Designing an antibody against a Planomonospora methyltransferase

The target is a methyltransferase from Planomonospora, possibly a single domain of it: MTPDPVSAPPLEAELARAWLRRWDARQERYVADREGRFTVIGDVLVHALAGCARPFVLDLGCGPGSLSVRVAGRLPSAQVVGVDSDPLLLALARGACPRAVRFVEADLRLPGWSALLVRGYRRAARMLRRTCVSSPVR

The starting antibody Fv, numbered sequentially along each chain, is: VH: EVQLVESGGGLVQPGGSLRLSCSASGFTVSDYIMHWVRQVPGKGLVWISFTLLTDDFTAYADSVRGRFIISRDNAKNTLYLEMNNLRGEDTAVYYCARDRDSIEDWGQGTLVTVSS VL: DIQLTQSPDSLAVSLGERATINCKSSQSLYDEDFNEQELNWYQQRPGQPPRLLIHWGSTRESGVPDRFSGSGFGTDFTLTITSLQAEDVAIYYCQQDLNVPLTFGQGTKLEIK

The predicted pose of the binder on its target:
Amino acid sequence: MTPDPVSAPPLEAELARAWLRRWDARQERYVADREGRFTVIGDVLVHALAGCARPFVLDLGCGPGSLSVRVAGRLPSAQVVGVDSDPLLLALARGACPRAVRFVEADLRLPGWSALLVRGYRRAARMLRRTCVSSPVR
Amino acid sequence: EVQLVESGGGLVQPGGSLRLSCSASGFTVSDYIMHWVRQVPGKGLVWISFTLLTDDFTAYADSVRGRFIISRDNAKNTLYLEMNNLRGEDTAVYYCARDRDSIEDWGQGTLVTVSS
Amino acid sequence: DIQLTQSPDSLAVSLGERATINCKSSQSLYDEDFNEQELNWYQQRPGQPPRLLIHWGSTRESGVPDRFSGSGFGTDFTLTITSLQAEDVAIYYCQQDLNVPLTFGQGTKLEIK
Repeated sequence: MTPDPVSAPPLEAELARAWLRRWDARQERYVADREGRFTVIGDVLVHALAGCARPFVLDLGCGPGSLSVRVAGRLPSAQVVGVDSDPLLLALARGACPRAVRFVEADLRLPGWSALLVRGYRRAARMLRRTCVSSPVR
Repeated sequence: EVQLVESGGGLVQPGGSLRLSCSASGFTVSDYIMHWVRQVPGKGLVWISFTLLTDDFTAYADSVRGRFIISRDNAKNTLYLEMNNLRGEDTAVYYCARDRDSIEDWGQGTLVTVSS
Repeated sequence: DIQLTQSPDSLAVSLGERATINCKSSQSLYDEDFNEQELNWYQQRPGQPPRLLIHWGSTRESGVPDRFSGSGFGTDFTLTITSLQAEDVAIYYCQQDLNVPLTFGQGTKLEIK
């Protein structure tokens, strides 16, 4: 029996969602049209992955899951994996996002390292007959 | 320098269980697709399972699905194969291997013998 | 499942001569998204683990001598060993990693005549 990778209780999930909402509101003050960027990324992914039965999306530098959760909403059939080096942000992401969205702690300091991780996920997705693999811009 | 060292093989009775370990050095197991492949002595190679990070990217050959569980311990940089309800046809040398563009780096193998 | 059938099952070749091993797949191994043939070749000497020789149909691995070459497209692939040497005595396997379950050919035993 494998350990349950996501088991946040309902109360912790509400707290995590509240923190994510505050995070998004704060980031909007510092990043021009951040919500608009998420919308554009979502639109591009919907078009690029149109007709894919089992799409796969990798969100590099996902933080607390702001983009990952929005992608999962736009593409409910997609497997979404967020990757970040900050374990506290990932804990918030796991609590705030649907259980189907998976979050992985990885050291992204080395540029070659993130390319290697993307290659591994693309190969695994292909071998599992997932037809489309995409990694959104940032 | 990449190294993979399998251990935990041995003699077990039919219906029994065994857990194989694959200790990795020179790379981080969680960064790569990791495989188990087996070979009956004097016979060909048979792919068993792979995993990448999460259970969502894990697969099994039909002959072992439901009986074998691939897993890893990232803190120990070690890959595992839990083998349950073992049968005579599971007798083989078991290899762990790292995948990059293909299955490239192999361990030395560990022998599992399932016999009364 | 993708079946790989190698031919011949065994062959004996004189030192310095050419050996040719064929692998036929039950379906195309061309991956349009990656623009590559998902066919690999392995050498296994007695008592040793397999050693990757060729991936993507024709790409020789680092440290593999030039006398080993792979060719083919789609369903038909060939491993060629020129100037055969004594250390080339082994069993050779083709393998596909386009789709789960990953599969190997039955193997071709190469001996010195």

Every structure and outcome here comes from computer prediction, and none has been measured in a laboratory.

What does the swap heavy I33Q in CDR-H1 do? It is predicted to impair binding severely. Ile33 rests against target Arg123 and Ala124, whereas the glutamine variant cannot be placed reliably. A polar amide probably suits this helix surface less well than a branched hydrocarbon.

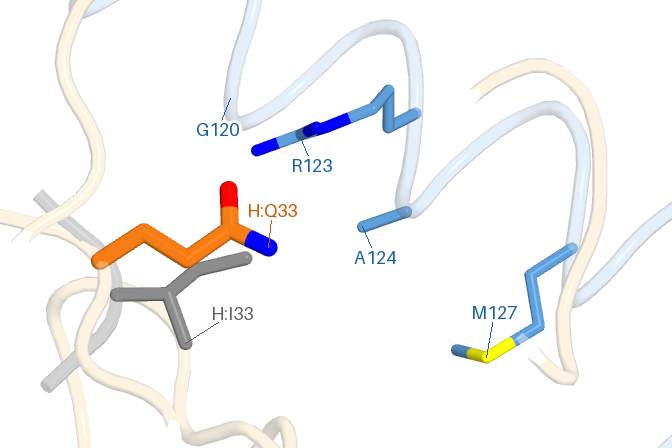
Heavy I33Q is shown near target Gly120, Arg123, Ala124 and Met127, with the old side chain gray, the new one orange and the target blue. The close-ups each come from a single predicted structure, whose polar contacts are dashed; the text goes by what most predictions agree on, which may be fewer bonds.

How do heavy D31N in CDR-H1 and light L98K in CDR-L3 fare together? The pair far outperforms the start in silico and becomes the reference. Heavy Asp31 packs against target Trp113, while Asn31 only grazes target Ala106, Asp107, Leu116 and Leu117. Light residue 98 skims target Arg126 and Met127 either way. Heavy Thr28 gains a hydrogen bond to target Asp107, and heavy Thr54 reaches target Val81. Removing a negative charge near Asp107 may help, but neither swap is tested alone.

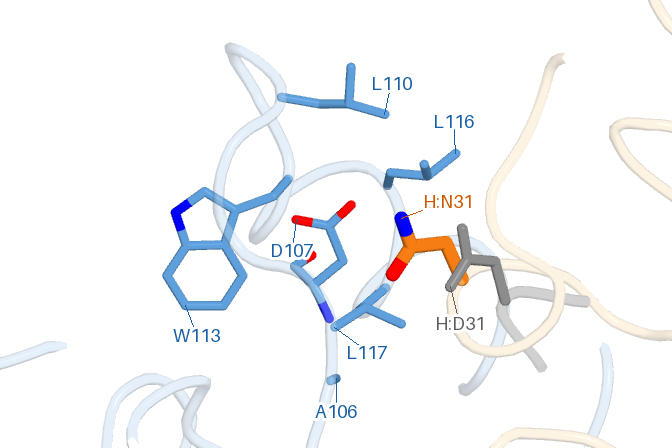
Heavy D31N is shown with target Ala106, Asp107, Trp113, Leu116 and Leu117.

What follows from heavy D99L in CDR-H3? The calculation strongly disfavors it. Asp99 forms a salt bridge with target Arg123, which leucine cannot do. The variant has no dependable pose, so the importance of that charge pair is an inference.

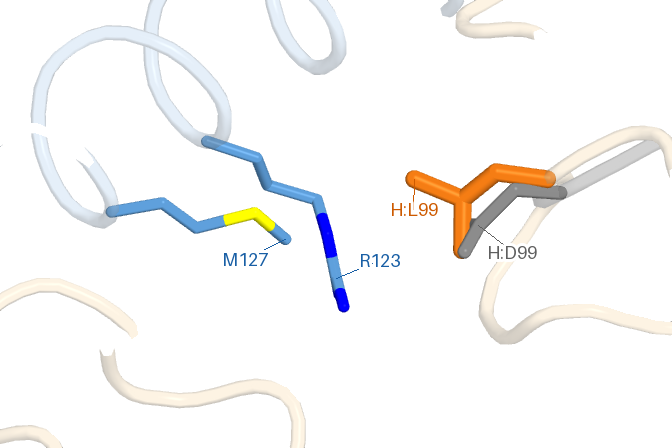
Heavy D99L appears beside target Arg123 and Met127.

What is the effect of light D97T in CDR-L3? It is predicted to be highly damaging. Asp97 also forms a salt bridge with target Arg123, but neutral threonine merely brushes it, and light Asn99 loses its hydrogen bond to the backbone of target Arg126. Arg123 seems to prefer an acidic partner here too.

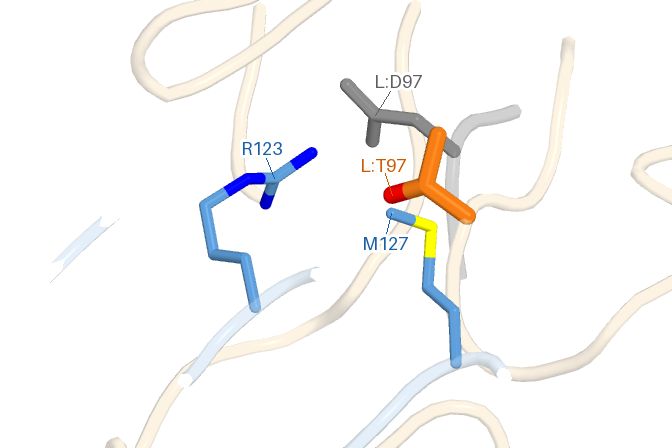
Light D97T is drawn with target Arg123 and Met127.

How does heavy L52T in CDR-H2 compare with the reference? It underperforms badly in silico. Leu52 lies against target Gly120 and Tyr121, while threonine leaves both and hardly reaches target Ala124. Heavy Thr28 also parts from target Asp107. Glycine leaves room on the helix surface, which a short, polar side chain presumably fails to fill.

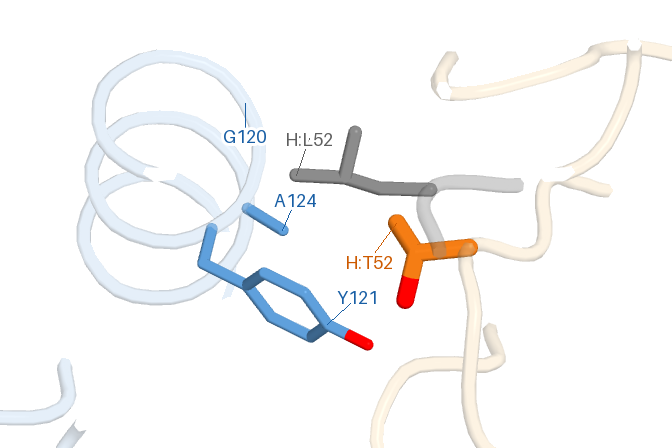
Heavy L52T is shown with target Gly120, Tyr121 and Ala124.

What happens with heavy D56N, also in CDR-H2? This trial is predicted to impair binding greatly. Asp56 packs on target Phe56 and makes a backbone hydrogen bond with target Arg130. Asparagine trades these for a hydrogen bond and packing with target Gln79, and heavy Thr28 and Thr54 lose contacts too. The altered seating may matter more than the missing charge.

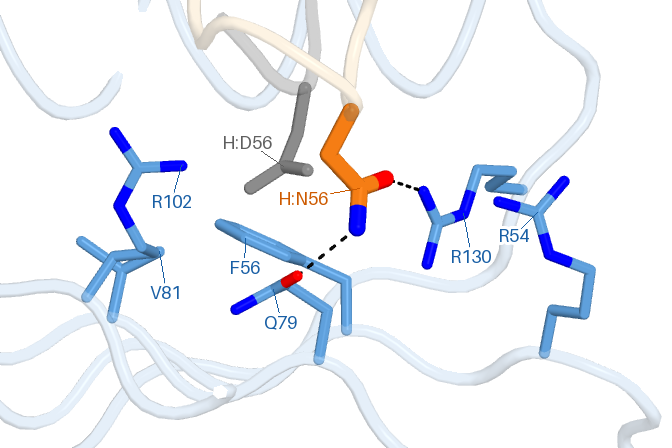
Heavy D56N appears among target Arg54, Phe56, Gln79, Val81, Arg102 and Arg130.

What comes of pairing heavy S30T in CDR-H1 with heavy F50Y in CDR-H2? The pair is strongly disfavored by the calculation. Ser30 lightly touches target Ala106 and Leu117, and Phe50 packs against target Met127 and Leu128. Tyrosine's hydroxyl might sit poorly on that hydrophobic patch, but with two swaps and no trustworthy pose, the cause stays open.

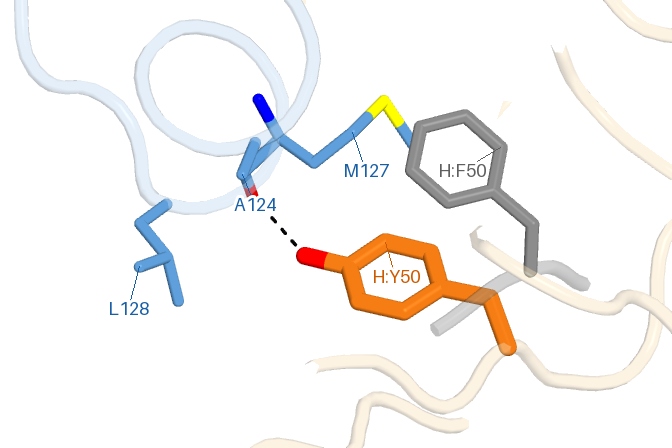
Heavy F50Y is drawn with target Ala124, Met127 and Leu128.

How do heavy L52F in CDR-H2 and heavy R100N in CDR-H3 perform? Together they are predicted to improve binding, and both enter the reference. Phe52 keeps leucine's contacts with target Gly120 and Tyr121 and extends to target Leu117 and Ala124. Arg100 only grazes target Arg123, and Asn100 is similarly peripheral, near target Leu116 and Arg119. Heavy Asp55 gains a salt bridge with target Arg102. Broader packing and less positive charge beside an arginine-rich helix are both plausible contributors.

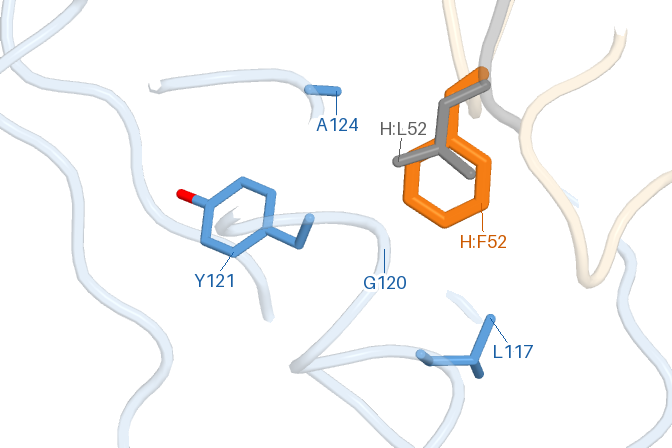
Heavy L52F is shown with target Leu117, Gly120, Tyr121 and Ala124.

What results from heavy F50V with heavy D56N? The variant falls far short of the reference in silico. Valine has less reach than the Phe50 ring lying on target Met127 and Leu128. Asparagine cannot reproduce the salt bridge that Asp56 now makes with target Arg54. No reliable pose emerges, and since D56N already fares poorly alone, this says little about valine.

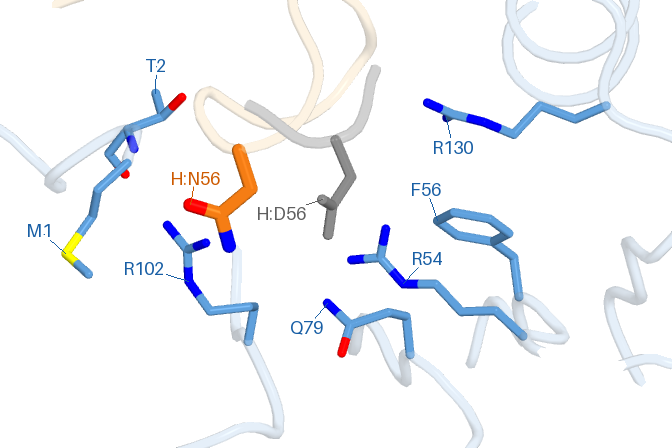
Heavy D56N, with the variant laid onto the earlier design's pose, appears near target Arg54, Phe56, Gln79, Arg102 and Arg130.

What about heavy F52H with heavy D101L in CDR-H3? The combination is predicted to be very damaging. Histidine puts a more polar ring where Phe52 covers the target helix. Leucine removes the charge behind Asp101's salt bridge with target Arg119. Either could be responsible, and the modelled pose is too uncertain to tell.

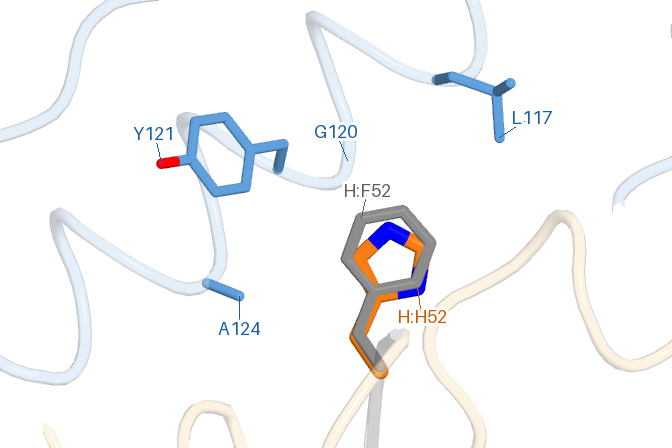
Heavy F52H is drawn with target Leu117, Gly120, Tyr121 and Ala124.

How does light F34Y in CDR-L1 fare alongside light D97T? The calculation disfavors the pair. Phe34 packs against target Arg122 and Arg126, while tyrosine keeps only Arg126. Thr97 again gives up the salt bridge with target Arg123. The drop is milder than for D97T alone, but the reference has changed, so tyrosine cannot be credited with softening it.

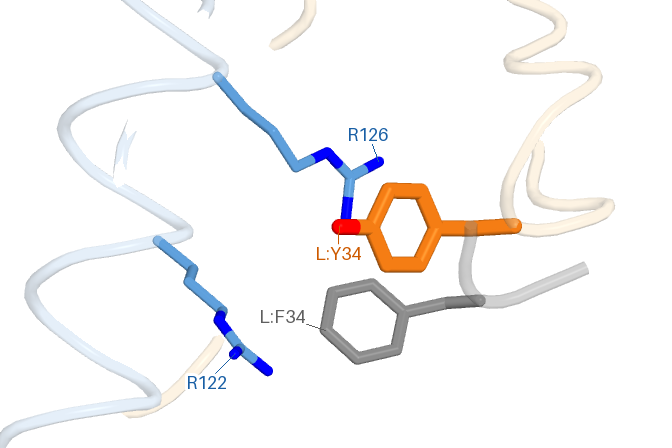
Light F34Y appears beside target Arg122 and Arg126.

What do heavy F50G and light N99S in CDR-L3 do together? They are predicted to impair binding sharply. Glycine removes the ring that covers target Met127 and Leu128. Serine shortens Asn99, which packs on target Arg129 and hydrogen-bonds to the backbone of target Arg126. Lost packing is a reasonable guess, though the variant has no convincing pose and the swaps cannot be separated.

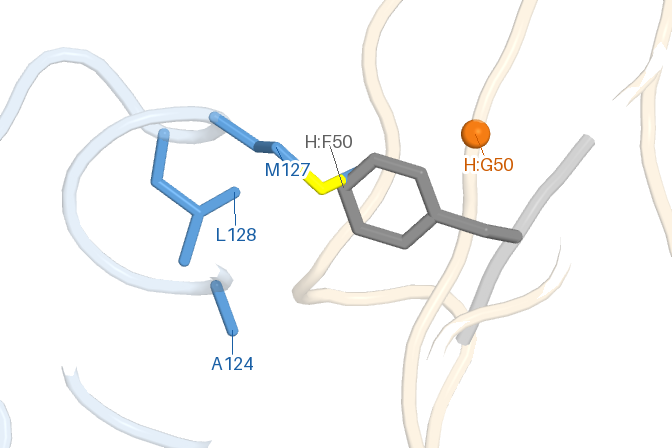
Heavy F50G is shown with target Ala124, Met127 and Leu128.

What is the outcome of heavy D56W? It is predicted to be advantageous and joins the reference. Tryptophan gives up aspartate's salt bridge with target Arg54 and hydrogen bond to target Gln79. It keeps the backbone hydrogen bond with target Arg130 and spreads across target Phe56, Gln79, Val80 and Arg102. The charge is evidently dispensable, perhaps because a broad ring supplies packing on these strands that asparagine cannot.

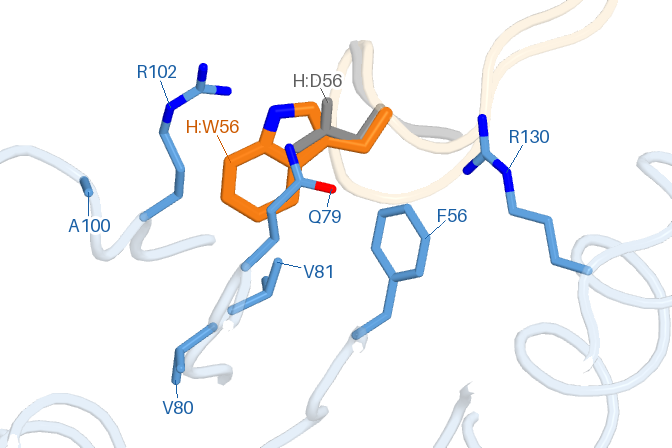
Heavy D56W is drawn among target Phe56, Gln79, Val80, Val81, Arg102 and Arg130.

How do heavy Y32H in CDR-H1 and heavy D55L in CDR-H2 compare with this reference? They underperform by a wide margin in silico. His32 packs on target Leu116 just as tyrosine does. Leu55 loses the salt bridge with target Arg102 and finds no lasting partner, while heavy Thr54 and Trp56 each lose some packing. This points toward D55L without isolating it.

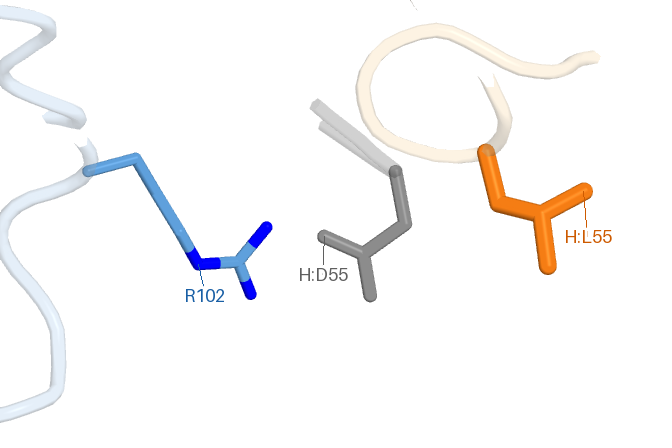
Heavy D55L appears beside target Arg102.

What does light E38R in CDR-L1 do? It is predicted to be tolerated, scoring about level with the reference, which is kept. Glu38 forms salt bridges with target Arg123 and Arg126, whereas arginine brings a like charge close to target Arg119 and Arg123. Several heavy contacts with Arg123 disappear. New packing by light Phe34 and heavy Phe50 may compensate, but the contacts do not really explain the tolerance.

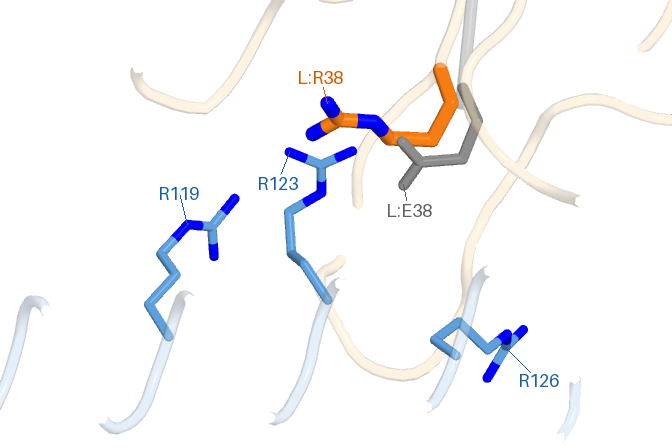
Light E38R is shown with target Arg119, Arg123 and Arg126.

How does heavy N31Q fare? It is disfavored by the calculation. In the current reference, Asn31 packs on target Asp107 and hydrogen-bonds to its backbone. Glutamine does both and also reaches target Ala106 and Leu117, but heavy Phe52 loses its own contact with Leu117. The longer side chain may be crowding out a more useful neighbor.

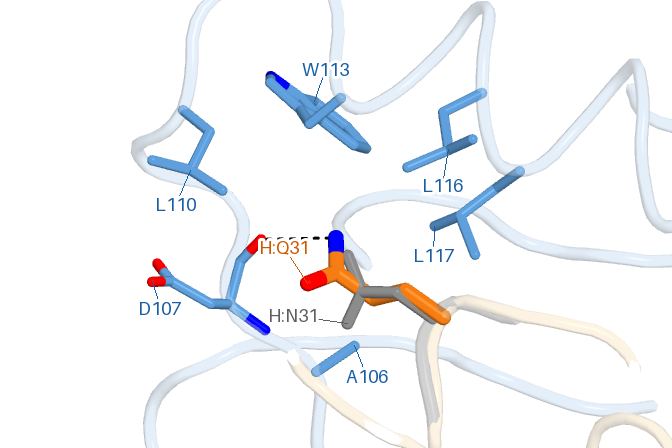
Heavy N31Q is drawn with target Ala106, Asp107, Leu116 and Leu117.

What is the effect of heavy S102A in CDR-H3? It is essentially neutral in silico, and the reference stands. Serine and alanine both make only glancing contact with target Arg123, so the hydroxyl appears to contribute little.

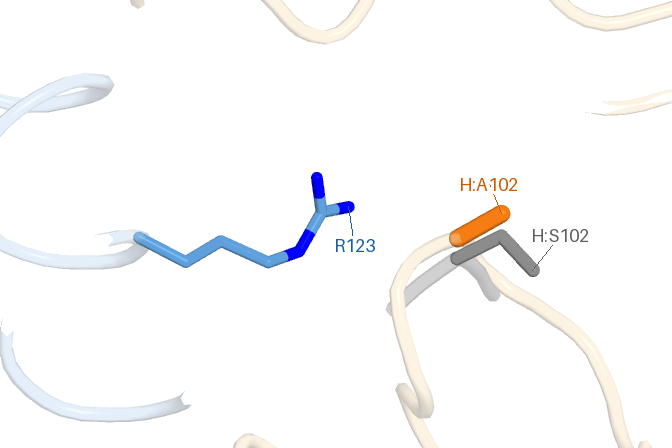
Heavy S102A appears beside target Arg123.

The best design carries heavy D31N, L52F, D56W and R100N with light L98K, and it far outperforms the start in silico, with a confidently modelled interface: VH: EVQLVESGGGLVQPGGSLRLSCSASGFTVSNYIMHWVRQVPGKGLVWISFTFLTDWFTAYADSVRGRFIISRDNAKNTLYLEMNNLRGEDTAVYYCARDNDSIEDWGQGTLVTVSS VL: DIQLTQSPDSLAVSLGERATINCKSSQSLYDEDFNEQELNWYQQRPGQPPRLLIHWGSTRESGVPDRFSGSGFGTDFTLTITSLQAEDVAIYYCQQDKNVPLTFGQGTKLEIK

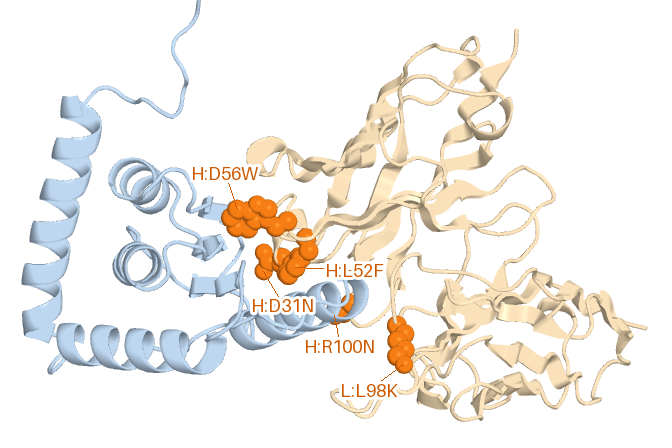
The whole final complex shows the target in pale blue, the binder in pale orange and the side chains that differ from the start as orange spheres.

The predictions favor a binder that covers the target helix from Leu116 to Leu128 with nonpolar side chains. Heavy Ile33 and Phe52 lie around target Gly120 and Ala124, heavy Phe50 covers target Met127 and Leu128, and heavy Phe57 packs between the helix and target Phe56. On the adjacent strands, a large aromatic is favored at heavy 56. At the edge near target Asp107, the preferred design has a short, neutral asparagine at heavy 31.

The predictions also favor acids facing particular target arginines, most clearly heavy Asp99 and light Asp97 at Arg123. Heavy Asp55 at Arg102 and heavy Asp101 at Arg119 are supported only by paired swaps. Not every salt bridge is needed, as light 38 and heavy 56 show. The changes to avoid are polar replacements at heavy 33 and 52, loss of the acids at heavy 99 and light 97, asparagine at heavy 56, glutamine at heavy 31 and, more tentatively, replacement of heavy Phe50.